# Editing a minibinder against an Smr/MutS family protein

The target is an Smr/MutS family protein from Beijerinckiaceae, possibly a single domain of it.

Target sequence: MIDLHGLRRQEAFIALRHFLSRAQRDGARLVLVVTGKGERGGAEDAESGVLRRNVPHWLRAAEYNAIVVGFEEATRSHGGAGALYVRLRRRDRAPRGMQSP

Starting binder: SIPEARRLIKELREALRTGDRSGFIRLMNALMRIIQRLIDAEDEGELSEEEKRALAEIVRKTMDLALAYAEKFANQ

Here is the predicted structure of the unmutated complex.
């Protein structure tokens, strides 16, 4: 899980890229990304609203084609989801099943 | 294992109740490792129908916990 809430946009972008690349290398298939809801009227909420809107766009960029299979928001009943789950493309599928005689 | 994942879900709810942010992150990382193994087993056709339903429930509860974390710590 990575928590991006409260990070500035540039910091969140860098942190997310590093986290997803590392998680893929470590064999993760599903990860959780917290962006925050952005519903409260404060500077912190404004930054979270920016992240909530931008993170999906970042995940669609071509640079993630080798890493991200897809993503889904949590429920919209909670004010437009402050969290995503992201499915990762496996880099190496052969070793996990090879040792089964 | 499914029982271990369910136990971690209970511990995560307690960490939320007590405001233990670092404990929540540590417990969530442990839970995600178990979920990853279960997803791999599902992909290989190694889970029963009952185990597949339990995994779906565990993933859903895990997402609810992440959302509750954001609401408690990220918006205050």
């Amino acid at each position: 899980m990575i928590d991006l809430h409260g990070l500035r946009r540039q910091e969140a972008f860098i942190a997310l890229r590093h986290f997803l690349s590392r998680a893929q290398r470590d064999g993760a298939r599903l990860v959780l990304v917290v962006t925050g809801k952005g519903e409260r009227g404060g500077a912190e909420d404004a930054e979270s609203g920016v992240l909530r809107r931008n993170v999906p766009h970042w995940l669609r960029a071509a640079e993630y084609n080798a890493i991200v299979v897809g993503f889904e928001e949590a429920t919209r009943s909670h004010g437009g989801a402050g969290a995503l789950y992201v499915r990762l493309r496996r880099r190496d599928r052969a070793p996990r099943g090879m040792q089964s005689p | 294992s499914i029982p271990e994942a369910r136990r971690l879900i209970k511990e995560l709810r307690e960490a939320l109740r007590t405001g233990d942010r670092s404990g929540f992150i540590r417990l969530m990382n442990a839970l995600m490792r178990i979920i990853q193994r279960l997803i791999d087993a599902e992909d290989e056709g190694e889970l029963s129908e009952e185990e597949k339903r339990a995994l779906a429930e565990i993933v859903r509860k895990t997402m609810d916990l992440a959302l509750a974390y954001a609401e408690k710590f990220a918006n205050q």

Nothing here is measured in a lab: every structure is computed, and every effect is judged from those predictions.

## Step 1: I25A, Q36N, M63L

Q: How do these edits to helices 2 and 3 compare with the start?

A: The variant ranks far higher and becomes the incumbent, the best design so far. Binder Asn36 keeps glutamine's contact with target Ala28 and adds hydrogen bonds to the backbone of target Arg29 and Leu30. Binder Leu63 rests against target Ala74 and Tyr85, as methionine did, while position 25 makes no steady contact. No single edit can be credited.

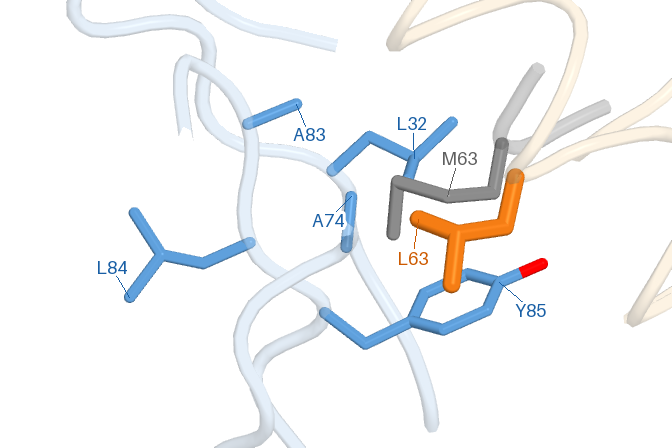
M63L beside target Leu32, Ala74 and Tyr85, with the old side chain gray, the new one orange and target residues blue. These views use one predicted model apiece and draw its polar contacts as dashes; the text follows the consensus of the predictions, so the two can differ.

## Step 2: Y69M, F73S

Q: What follows from replacing two aromatic rings on helix 3?

A: Predicted affinity decreases sharply. Binder Tyr69 lay against target Met1 and hydrogen-bonded to target Asp3; methionine, lacking the hydroxyl, does neither. Binder Phe73 only grazed target His5, so losing the tyrosine probably matters more.

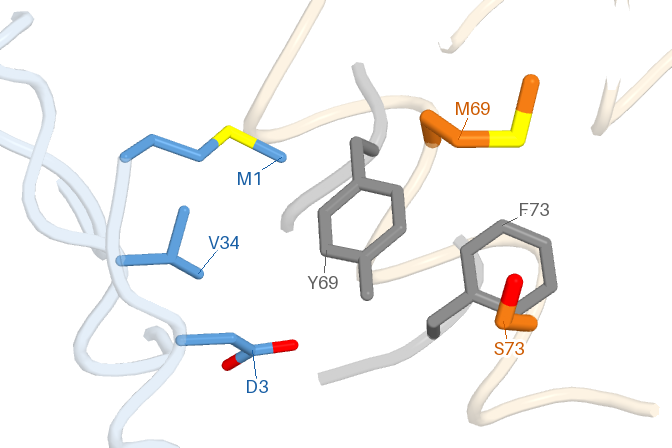
Y69M and F73S, with target Met1, Asp3 and Val34.

## Step 3: Y69I, A74T

Q: Do two branched side chains suit helix 3?

A: The calculation strongly disfavors them. Binder Ile69 loses tyrosine's contacts with target Met1 and Asp3, whereas binder Thr74 still meets target His5. Hydrophobicity alone seems insufficient at 69.

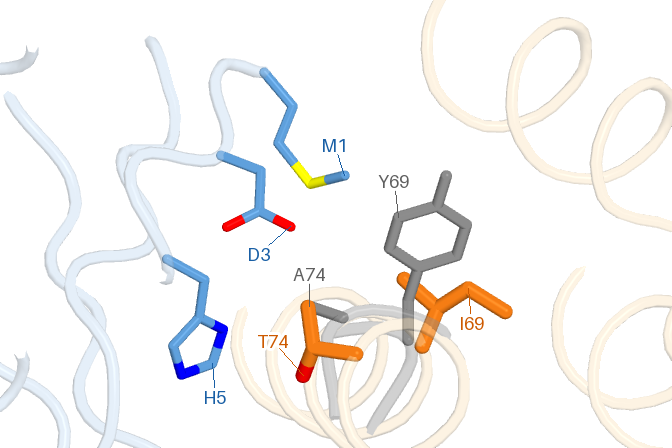
Y69I and A74T near target Met1, Asp3 and His5, with the old binder laid onto the new pose.

## Step 4: M32F, V59A, A66T

Q: What happens when three nonpolar binder residues change size?

A: The variant ranks much lower. Binder Phe32 reaches target Tyr85 but, unlike methionine, misses target Leu32. Binder Ala59 loses valine's contacts with target Leu30 and Tyr85, and a new hydrogen bond from binder Thr66 to that tyrosine apparently cannot compensate.

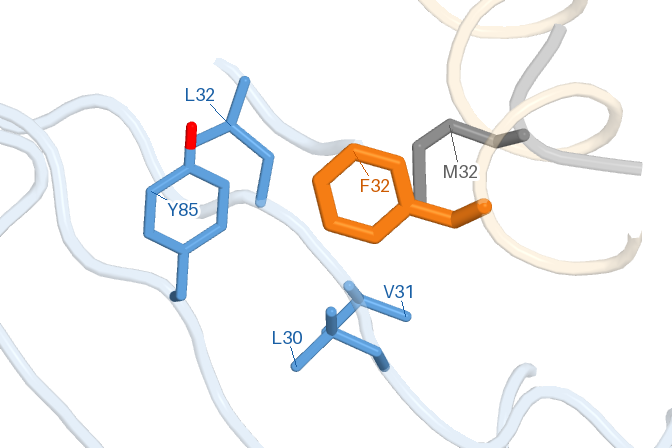
M32F among target Leu30, Val31, Leu32 and Tyr85.

## Step 5: D43G, L63D

Q: How does the binder fare with one aspartate removed and another introduced?

A: The predicted effect is strongly negative, and the model cannot place the binder reliably. Binder Asp43 formed a salt bridge with target Arg29, impossible for glycine. Aspartate at 63 would put charge where leucine covered target Ala74 and Tyr85. Either could be responsible.

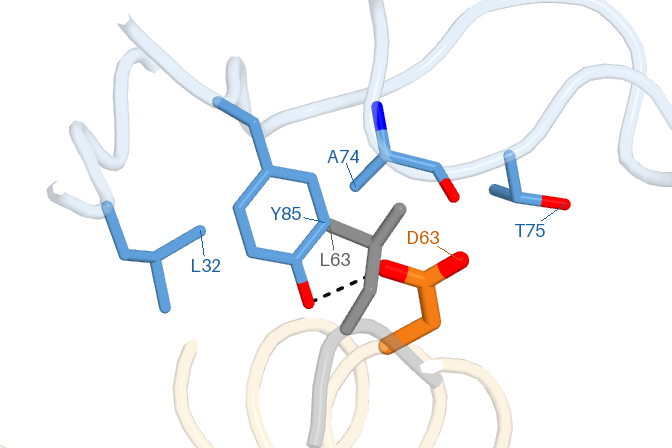
L63D, with target Leu32, Ala74, Thr75 and Tyr85.

## Step 6: A74S

Q: What does one hydroxyl near the binder's C-terminus do?

A: Predicted affinity increases, making this the incumbent. Binder Ser74 retains alanine's contact with target His5 and also reaches target Lys37, while binder Tyr69 gains target Val34. A small polar group plausibly suits this polar edge.

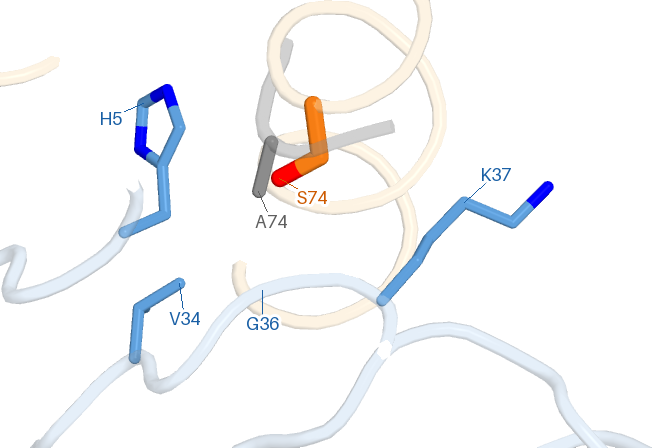
A74S near target His5, Gly36 and Lys37.

## Step 7: N36Q, V59P, L67N

Q: How do a restored glutamine, a proline and an asparagine fare together?

A: They give a poorer predicted binder. Binder positions 36 and 59 keep their contacts, so glutamine can make asparagine's backbone bonds too. Binder Asn67 gives up leucine's contact with target Arg76 but hydrogen-bonds to the backbone of target Gly82. The contacts leave the decline unexplained, though proline may strain helix 3.

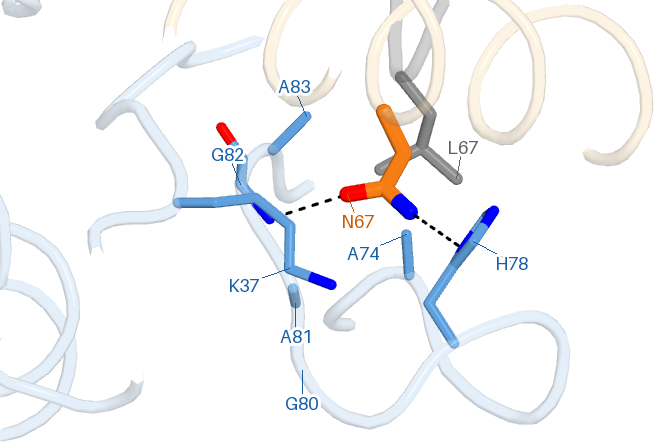
L67N beside target Ala74, Ala81 and Gly82.

## Step 8: N29Y, L63M, A66M

Q: What comes of a tyrosine on helix 2 and two methionines on helix 3?

A: The design ranks far lower, and its pose shifts. Binder Tyr29 loses asparagine's hydrogen bond to the backbone of target Met1. Binder Met63 leaves target Ala74 and Ala83 for Leu30, while binder Met66 stays on target Leu32. Added bulk may displace the helices.

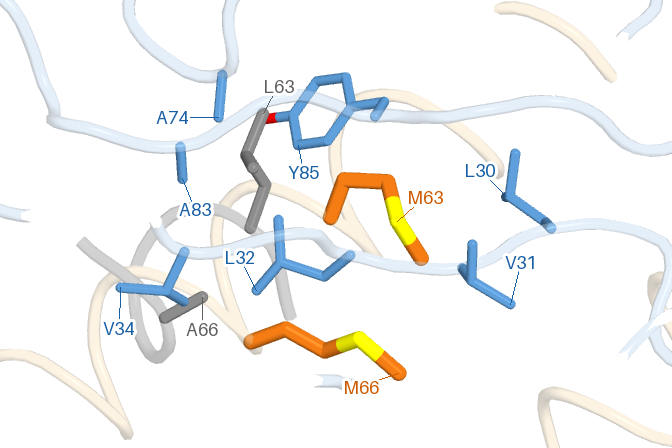
L63M and A66M, with target Leu30, Leu32, Ala74 and Tyr85.

## Step 9: I35E

Q: Does glutamate suit this position on helix 2?

A: It is heavily disfavored by the calculation. Binder Ile35 only brushed target Leu30, and glutamate gains a hydrogen bond to target Tyr85. Holding a charge beside this nonpolar patch probably costs more than the bond repays.

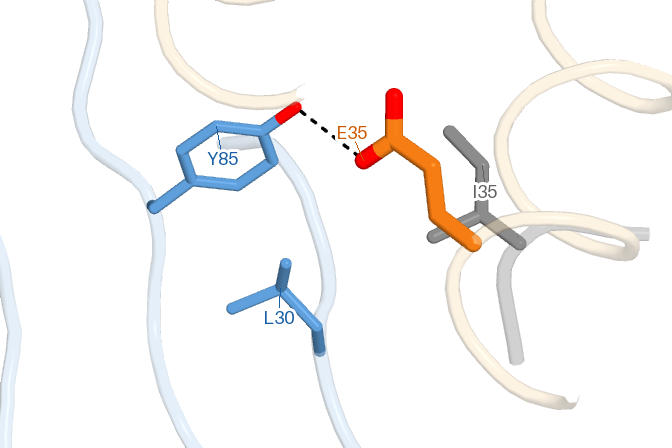
I35E with target Leu30 and Tyr85.

## Step 10: N36A, D40S

Q: What if two polar side chains on helix 2 shrink?

A: Predicted affinity decreases greatly, and no trustworthy pose emerges. Alanine cannot make binder Asn36's side-chain bonds to the backbone of target Arg29 and Leu30. Serine lacks the charge that paired binder Asp40 with target Arg29. Together they may anchor this end.

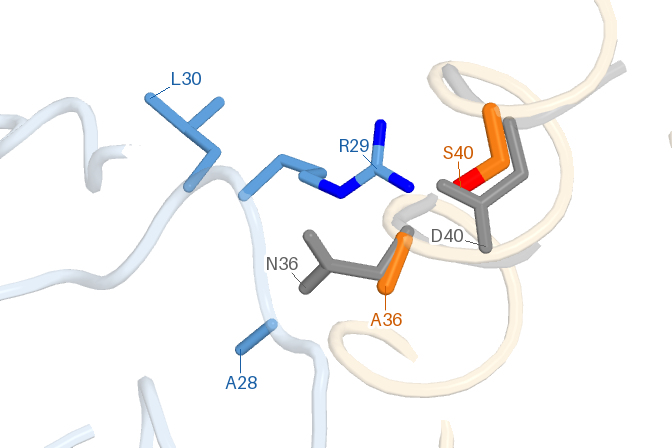
N36A and D40S by target Ala28, Arg29 and Leu30, with the variant laid onto the earlier pose.

## Step 11: R6E, L63M

Q: How does a charge reversal on helix 1 combine with methionine at 63?

A: The pair ranks lower. Binder position 6 has no steady target contact either way. Binder Met63 gains target Leu32 and a backbone hydrogen bond with target Tyr85, but loses target Ala83. Leucine may fit better, although the charge reversal could contribute.

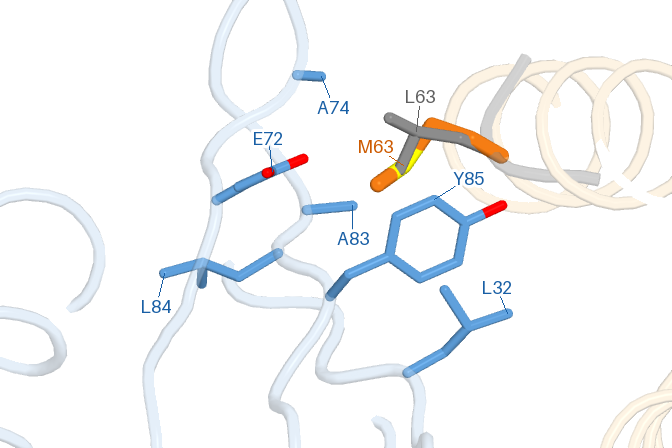
L63M among target Leu32, Ala74, Ala83 and Tyr85.

## Step 12: N29I

Q: What does isoleucine do in place of this helix 2 asparagine?

A: It makes a much poorer predicted binder. Binder Asn29's hydrogen bond to the backbone of target Met1 disappears, and binder Met32 and Ala66 lose contacts too. Since tyrosine also lost that bond, a compact polar side chain appears to help seat the binder.

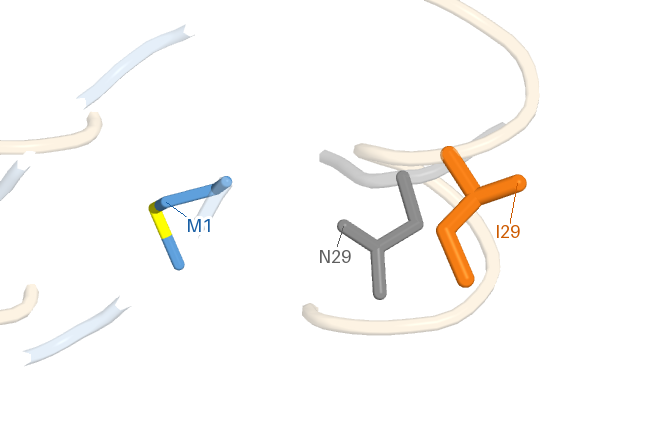
N29I beside target Met1.

## Step 13: N36G, D43S, Y69L

Q: How do three smaller residues across helices 2 and 3 perform?

A: The predicted effect is severely negative, leaving the binder's placement uncertain. The edits remove binder Asn36's bonds to the target backbone, binder Asp43's salt bridge with target Arg29 and binder Tyr69's bond to target Asp3. Their individual costs cannot be separated.

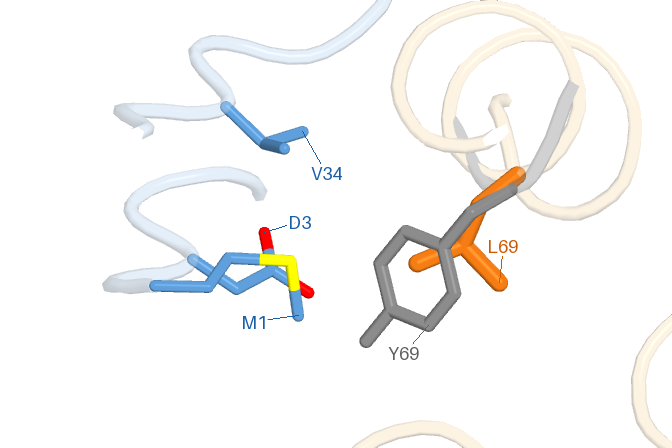
Y69L near target Met1, Asp3 and Val34, with the variant laid onto the earlier pose.

## Step 14: E71Q

Q: Does neutralizing this helix 3 glutamate matter?

A: The ranking is essentially unchanged, so the incumbent stays. Binder Glu71's salt bridge with target Lys37 fades to a faint contact. Meanwhile binder Ser74 bonds to that lysine's backbone and binder Asp40 pairs with target Arg90, perhaps offsetting the loss.

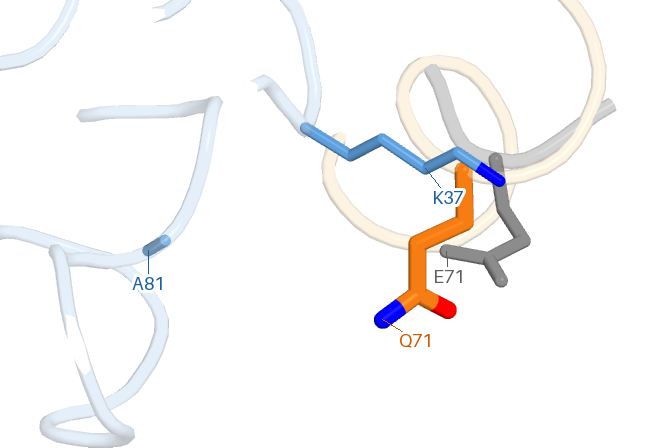
E71Q with target Lys37 and Ala81.

## Step 15: D64E, Y69N, E71R

Q: What results from three polar replacements along helix 3?

A: Predicted affinity decreases steeply, and the binder shifts. Binder positions 64 and 71 lose their salt bridges with target Arg76 and Lys37, respectively. Binder Asn69 keeps none of tyrosine's contacts, suggesting that polarity without the ring's reach is also insufficient.

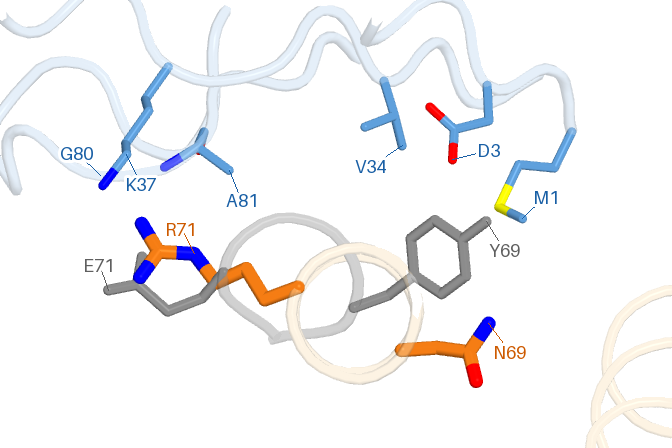
Y69N and E71R, with target Met1, Asp3, Val34 and Lys37.

## Step 16: A25L

Q: How does a larger side chain fare at binder position 25?

A: The calculation disfavors it. Leucine, like alanine, hardly meets target Met1, while binder Met32 loses target Tyr85 and binder Ala66 loses target Leu32. Extra bulk may disturb the packing indirectly.

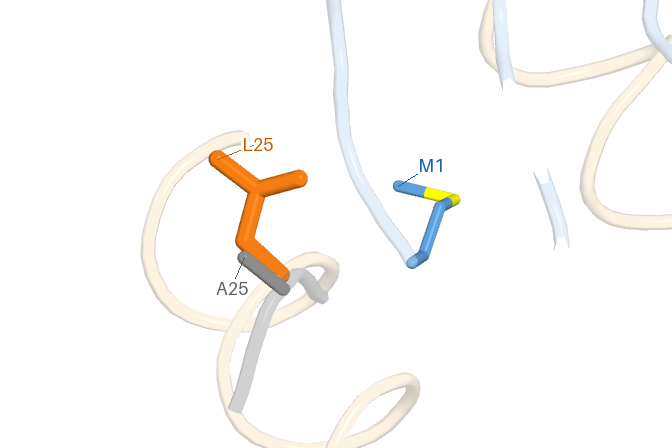
A25L beside target Met1.

## Step 17: D43E, L67N

Q: What does a longer acid on helix 2 do alongside asparagine at 67?

A: This variant ranks higher and becomes the incumbent. Binder Glu43 forms salt bridges with target Arg29 and Arg90, where aspartate reached only Arg29. Binder Asn67 again bonds to the backbone of target Gly82, and binder Ala70 settles against that glycine. Neither edit is tested alone, but L67N evidently can belong to an improved design, despite step 7.

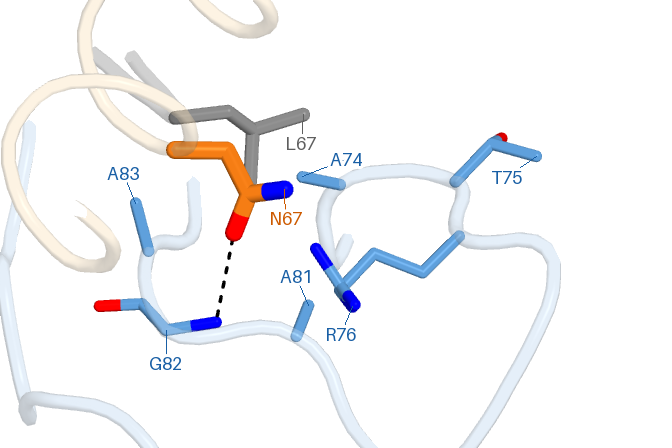
L67N near target Ala74, Arg76 and Gly82.

## What this target wants from a binder

The best design carries I25A, Q36N, D43E, M63L, L67N and A74S. It ranks far above the start, with a confidently predicted interface.

Final binder: SIPEARRLIKELREALRTGDRSGFARLMNALMRIINRLIDAEEEGELSEEEKRALAEIVRKTLDLANAYAEKFSNQ

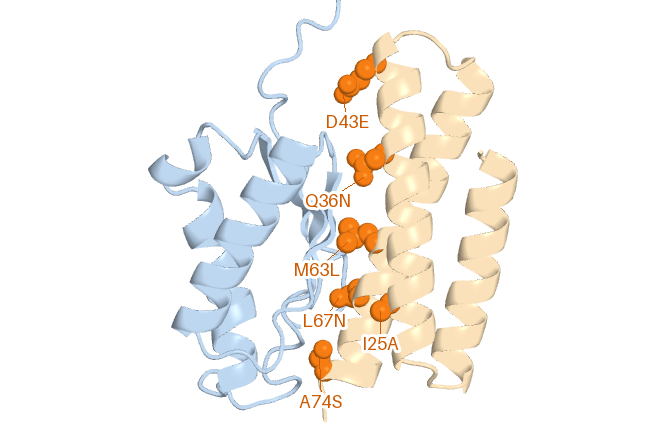
The final complex, with the target pale blue, the binder pale orange and side chains that differ from the start as orange spheres.

The predictions favor a nonpolar center: binder Met28, Met32, Val59, Leu63 and Ala66 cover the target's strands around Leu30, Leu32 and Tyr85.

Around it, they favor polar groups with suitable reach. Binder Asn29, Asn36 and Asn67 hydrogen-bond to the target backbone, and binder Glu43 pairs with target Arg29 and Arg90. Binder Tyr69 offers both a ring for target Val34 and a hydroxyl for target Asp3, while small Ser74 sits by target His5. The charge at binder position 71 appears dispensable.

The calculations disfavor glutamate at binder position 35, leucine at 25 and isoleucine at 29. With less certainty, because those edits come in groups, they also argue against replacing binder Tyr69, charging position 63, crowding the center or stripping the polar anchors at 36, 40 and 43.